Shaping a nanobody against the protease Prp

The target is Prp, a bacterial ribosomal processing cysteine protease. Its site consists of a helix, a strand and the loop residues beside them.

Target sequence: MLEIRILDKKDAICVRAEGHTGYAEEGKDIVCAGVSALLQTLLMWLAEEYGDRLEVEKRKGFLQVTFPAEEKSRFVFSVFLKGLREIERIYSKHLDIKEVKNDV

Starting nanobody: QVQLVESGGGLVQAGGSLRLSCAASGSISRFFEMGWYRQAPGKQREVVATSASDGTTNYADSVKGRFTISRDNDKNTVDLQMNNLKPEDTADYYCRARAIFYGGARISYWGQGTQVTVSS

A model of the two together, with the target as the first chain:
């Protein structure tokens, strides 16, 4: 199971991906491939747009990105989230997405 | 892509020494900073030592004089020599490597960690 947690704060959004999709072995896991393509493309756009205001942390089975929350970033993120939610809908045993909004 | 692998952890008696090693693999060969962090049970992760590519080093006050960080830019390795170990040094130790990413953003890569236990 790969868990994606989205913490939506007033000024920032934090996206944490942790675990493994576990659909197939490494190199054959199409769920992992789809999720990775969406997250890496989002990460590349965020990095170009925000530069050193982007915070990224990676390790095996873990990716976390924190980016400024504004109209533009929310719009772009919503596009990638739509793709991620479609993968979750089809492969619900392998991807779980939780959104948390904090009003502070 | 980039993976960090730590080694050298284990059980040691107080006053002893250990040498931790971290090797970076993958296509990225330019890290502007490498370092060691640690996390004891129930505590937040803290910096232990860092080494910049220009040779600048920094140490947490609690380890100054006992720990020495060394870096090999050609091999993309960073080592931590830990001398005069104390029970308070017991933690999971993590390697961190920082690089310039697409668009000028900074990215941190982390290892999976190696356990150090110092018995009294």

Numbering runs sequentially along each chain, without an antibody scheme. The nanobody's CDR3 loop reaches from Prp's helix (L43 to E48) to its strand (L54 to R59). All structures and binding changes here are computed, not measured. Each trial modifies the reference, meaning the best design so far.

Is the Y109R variant predicted to be a stronger binder than the starting reference, or a weaker one? A far weaker one. The binder's Y109 rests against target K58, and with arginine there no reliable pose emerges. Replacing an aromatic ring with a positive charge beside a lysine plausibly trades packing for repulsion.

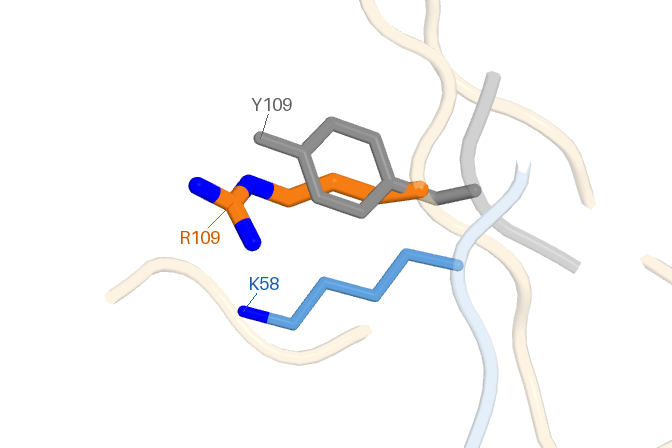
Y109R beside target K58, with the old side chain gray, the new one orange and target residues blue. Each close-up shows one of several predicted models, with close polar atoms joined by dashes; some don't hold up in repeat predictions, and the text doesn't count them.

Which label fits the prediction for I107V: beneficial, detrimental or neutral? Neutral, so the reference stays. Valine, one carbon smaller, touches target V56 and K58 just as isoleucine does, suggesting that the extra carbon contributes little.

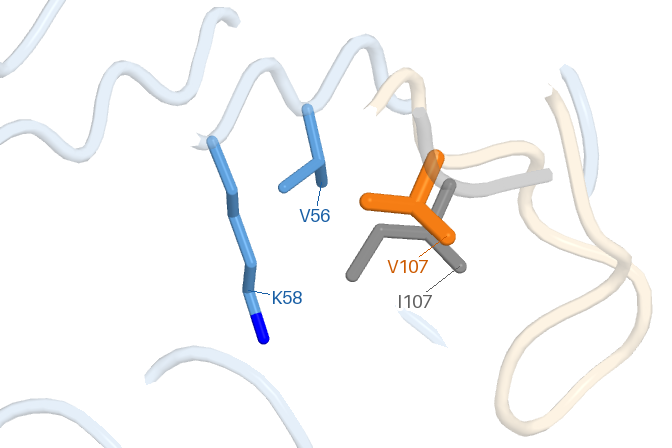
I107V with target V56 and K58.

Does Y102F+A105L+I107P compromise predicted recognition of Prp? Yes, severely. In the reference, Y102 lies against target M44 and E48, A105 against A47, G51 and L54, and I107 against V56 and K58. The variant cannot be placed with confidence. Leucine may crowd alanine's niche and proline may distort the backbone, but neither is tested alone.

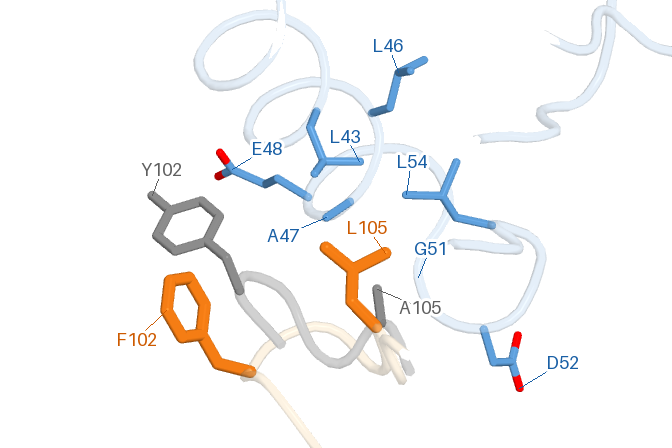
A105L and Y102F, overlaid on the reference pose, near target A47, E48, G51 and L54.

Is Y102F+R106L+S108W expected to weaken or strengthen the association? Weaken it greatly. The binder's R106 only grazes Prp, while S108 forms backbone hydrogen bonds with target V56 and K58 and touches E57. No dependable pose remains. Tryptophan may be too bulky for this strand pairing, though losing the Y102 hydroxyl or the R106 charge could also matter.

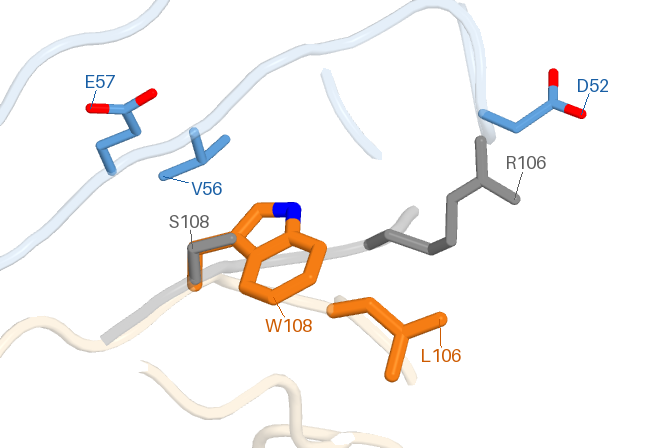
R106L and S108W, overlaid on the reference pose, with target D52, V56 and E57.

What would you expect F101I+G103K to do to binding strength? Probably nothing, and the reference stands. The binder's F101 contacts target L43 and A47, which isoleucine lets go, and A105 loses target G51. Lysine, however, settles against target A47 and E48, which glycine scarcely reaches. Losses and gains may cancel.

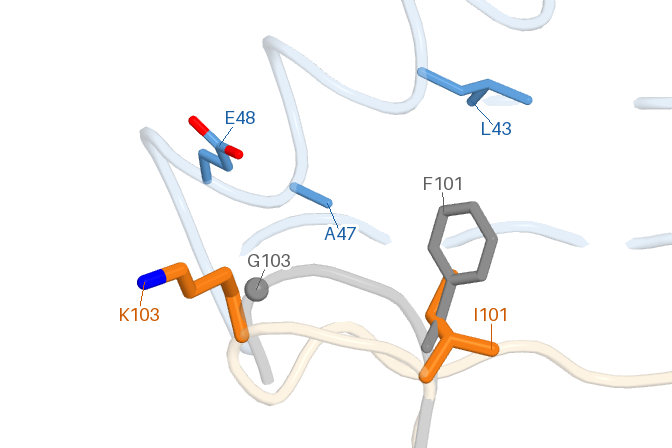
G103K and F101I with target L43, A47 and E48.

True or false: F101W costs the nanobody some predicted binding? False; it gains, and the variant becomes the reference. Tryptophan keeps target L43 and A47 and also reaches V56, although the binder's A105 loses target G51. The larger ring system probably covers more of this hydrophobic patch.

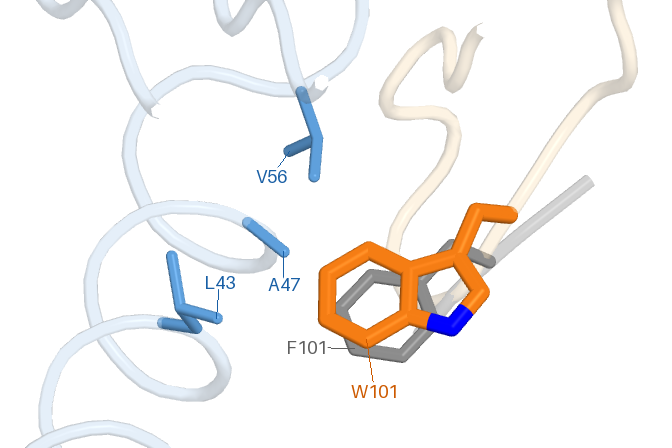
F101W with target L43, A47 and V56.

Is R30S+I107Q modelled as a stronger binder than the reference, or a weaker one? Stronger, and both substitutions carry forward. Glutamine gives up isoleucine's contact with target V56 but stays against K58 and adds a hydrogen bond to it. The binder's R106 also gains contact with target E55. Position 30, in CDR1, has no lasting contact before or after, so glutamine is the likelier contributor, though it is not isolated.

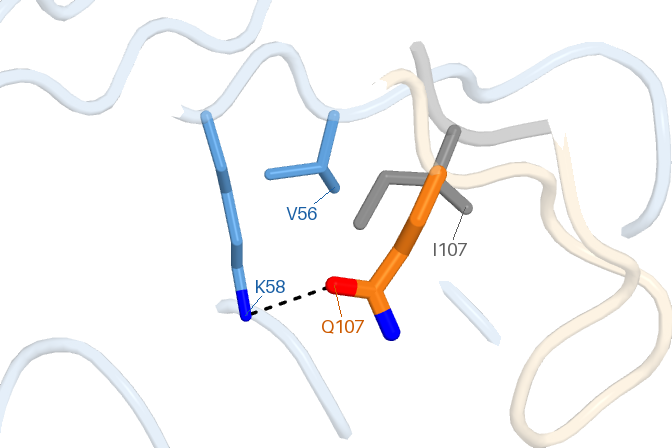
I107Q with target V56 and K58.

Is D54G+R106K predicted to be beneficial, detrimental or neutral? Strongly detrimental. The binder's R106 now pairs its backbone with target L54 and V56 and leans on E55, while its D54, in CDR2, has no stable target contact. The variant yields no trustworthy pose. The contacts do not explain this, since lysine preserves both charge and backbone groups.

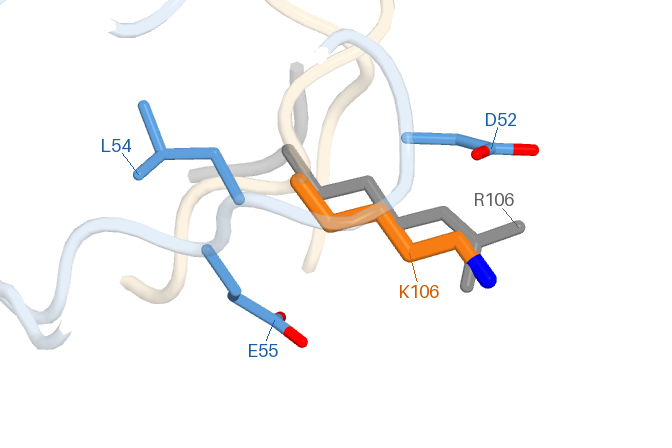
R106K, overlaid on the reference pose, with target D52, L54 and E55.

Does D54G+G103K+R106K compromise modelled recognition? No, recognition improves, and this becomes the reference. The binder's K106 retains arginine's contacts, G54 makes no steady contact, and G104 loses a backbone hydrogen bond to target D52. K103 lies against target A47 and E48, where glycine offers little. Only G103K separates this variant from the previous one, so it accounts for the recovery in this background, perhaps by bracing the loop against the helix near an acidic residue.

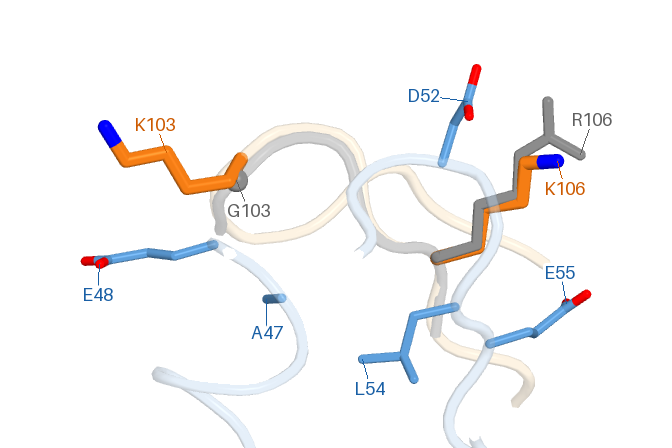
R106K and G103K with target A47, E48, D52, L54 and E55.

Does Y102M+A105L+S108Q weaken or strengthen the computed association? It weakens it sharply. In the reference, Y102 touches target M44 and hydrogen-bonds to E48, A105 nestles against A47 and L54, and S108 hydrogen-bonds to E55. No convincing pose survives. Lost hydrogen bonds or crowding at the two small residues could be responsible.

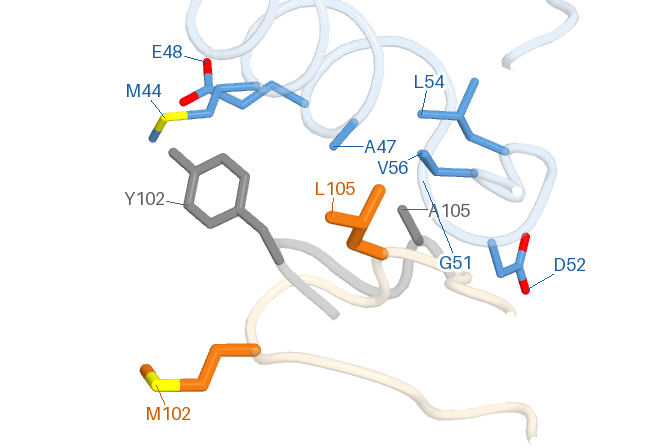
Y102M and A105L, overlaid on the reference pose, near target M44, A47, E48 and L54.

What would you expect Y102R+G104S to do to binding? Probably weaken it a great deal. The variant has no secure placement. Arginine might seem suited to target E48, but it lacks the ring that Y102 sets against M44 and E48. The binder's G104 only brushes target G51 and D52, yet may allow a turn that serine disfavors.

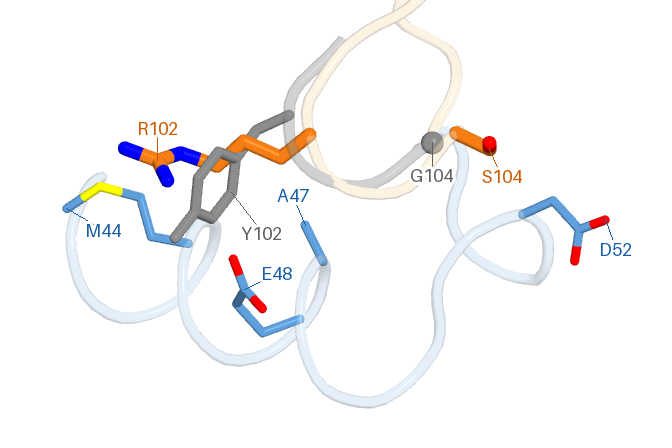
Y102R and G104S with target M44, A47, E48 and D52.

True or false: R98Y costs the nanobody predicted binding? True, much of it is lost. The binder's R98 forms a salt bridge with target E55, and with tyrosine the pose becomes uncertain. This lone substitution suggests that the charge pair matters and that a neutral ring cannot replace it.

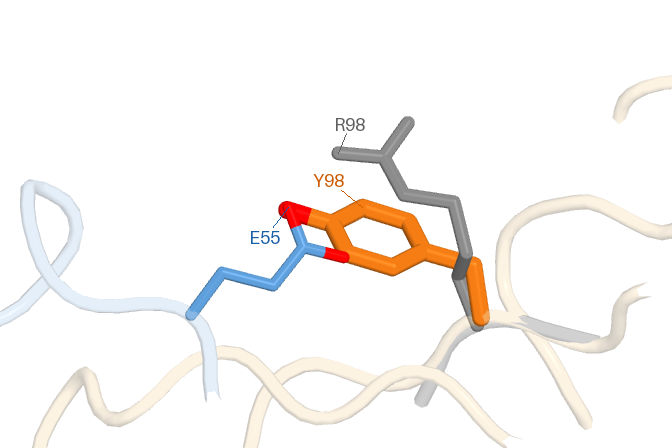
R98Y, overlaid on the reference pose, with target E55.

Is Y102Q+Q107L predicted to bind more strongly than the reference, or more weakly? Far more weakly. Glutamine at 102 merely skims target M44 and A47 and loses tyrosine's hydrogen bond to E48. Leucine at 107 contacts target V56 and K58 but cannot keep the hydrogen bond to K58. The binder's R96 and R98 also lose their salt bridges to target E55, and A105 leaves target A47, suggesting a wider loosening.

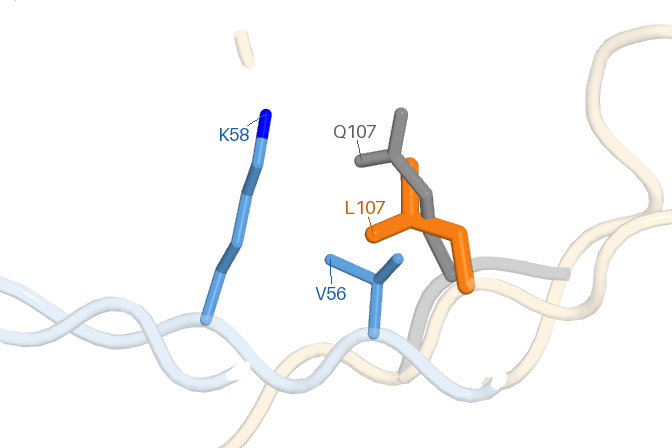
Q107L with target V56 and K58.

Which label suits the computed effect of W101N+A105D+S108Y: beneficial, detrimental or neutral? Heavily detrimental, with no reliable pose. Asparagine removes the rings now covering target L43, M44 and A47. Aspartate brings charge to nonpolar A47 and L54, and tyrosine adds bulk beside E55 and E57. Any of these could contribute.

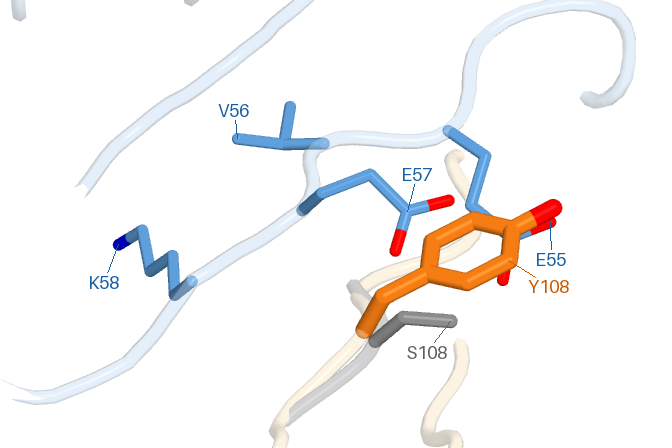
S108Y, overlaid on the reference pose, with target E55, V56, E57 and K58.

Does Y102I+A105M+K106H compromise predicted recognition? Yes, badly, and the binder's placement is unresolved. Isoleucine cannot make tyrosine's hydrogen bond to target E48, methionine may overfill the space by A47 and L54, and histidine largely removes a positive charge beside E55. Their effects cannot be separated.

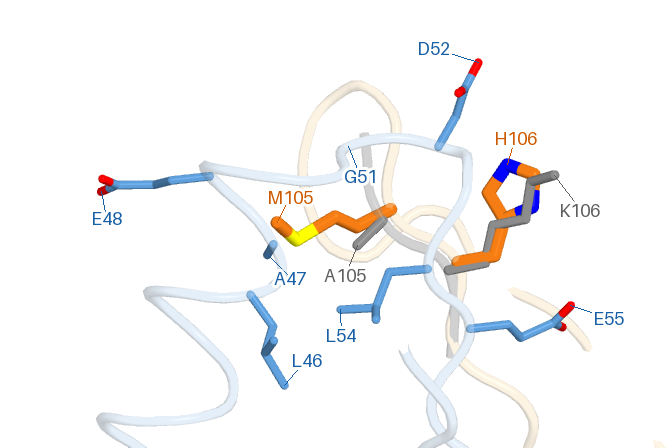
A105M and K106H, overlaid on the reference pose, near target A47, L54 and E55.

Is Y109K expected to weaken or strengthen the association? Weaken it greatly. The tyrosine that lies against target K58 is gone, and no dependable pose appears. As with arginine here, lost ring packing and like-charge repulsion are both plausible causes.

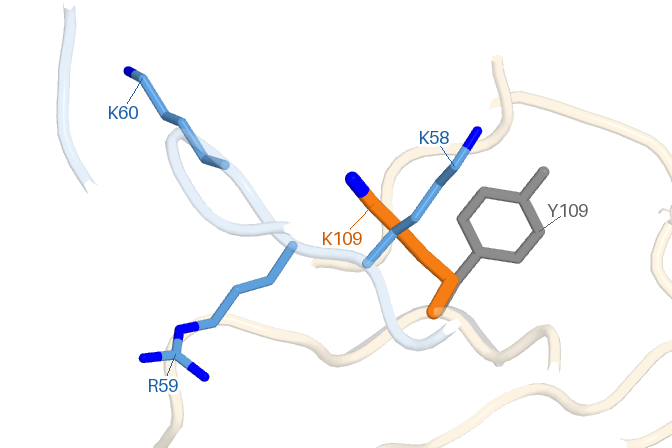
Y109K, overlaid on the reference pose, with target K58, R59 and K60.

The best design overall is R30S+D54G+F101W+G103K+R106K+I107Q. It is predicted to bind far better than the start, with moderate confidence in its modelled interface.

Final sequence: QVQLVESGGGLVQAGGSLRLSCAASGSISSFFEMGWYRQAPGKQREVVATSASGGTTNYADSVKGRFTISRDNDKNTVDLQMNNLKPEDTADYYCRARAIWYKGAKQSYWGQGTQVTVSS

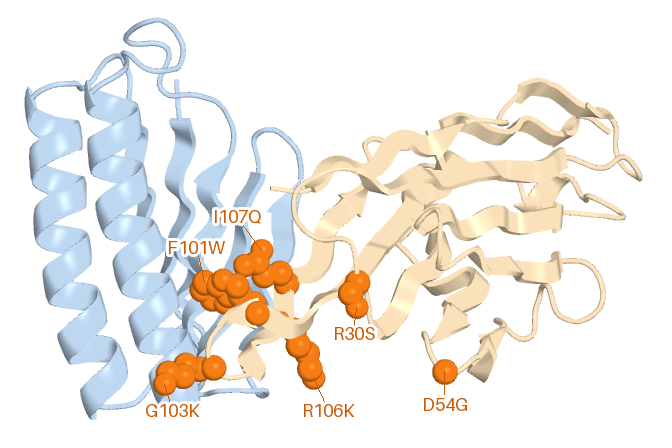
The final complex, with Prp pale blue, the nanobody pale orange and side chains that differ from the start as orange spheres.

What does Prp want from a binder? Along its helix, the predictions favor a large aromatic at binder position 101 over target L43, M44 and A47, tyrosine at 102 bonding to E48, lysine at 103 against A47 and E48, and a small alanine at 105.

Along Prp's strand, they favor backbone pairing through binder positions 106, 108 and 110, with a small serine at 108. Arginines at 96 and 98 meet target E55, and R96 also reaches E57. Target K58 is best served by a hydrogen-bonding glutamine at 107 and a tyrosine at 109.

The clearest things to avoid are a positive charge at binder position 109 and tyrosine in place of R98. The predictions also disfavor replacing Y102 or enlarging A105 or S108, although that evidence comes entirely from combined substitutions.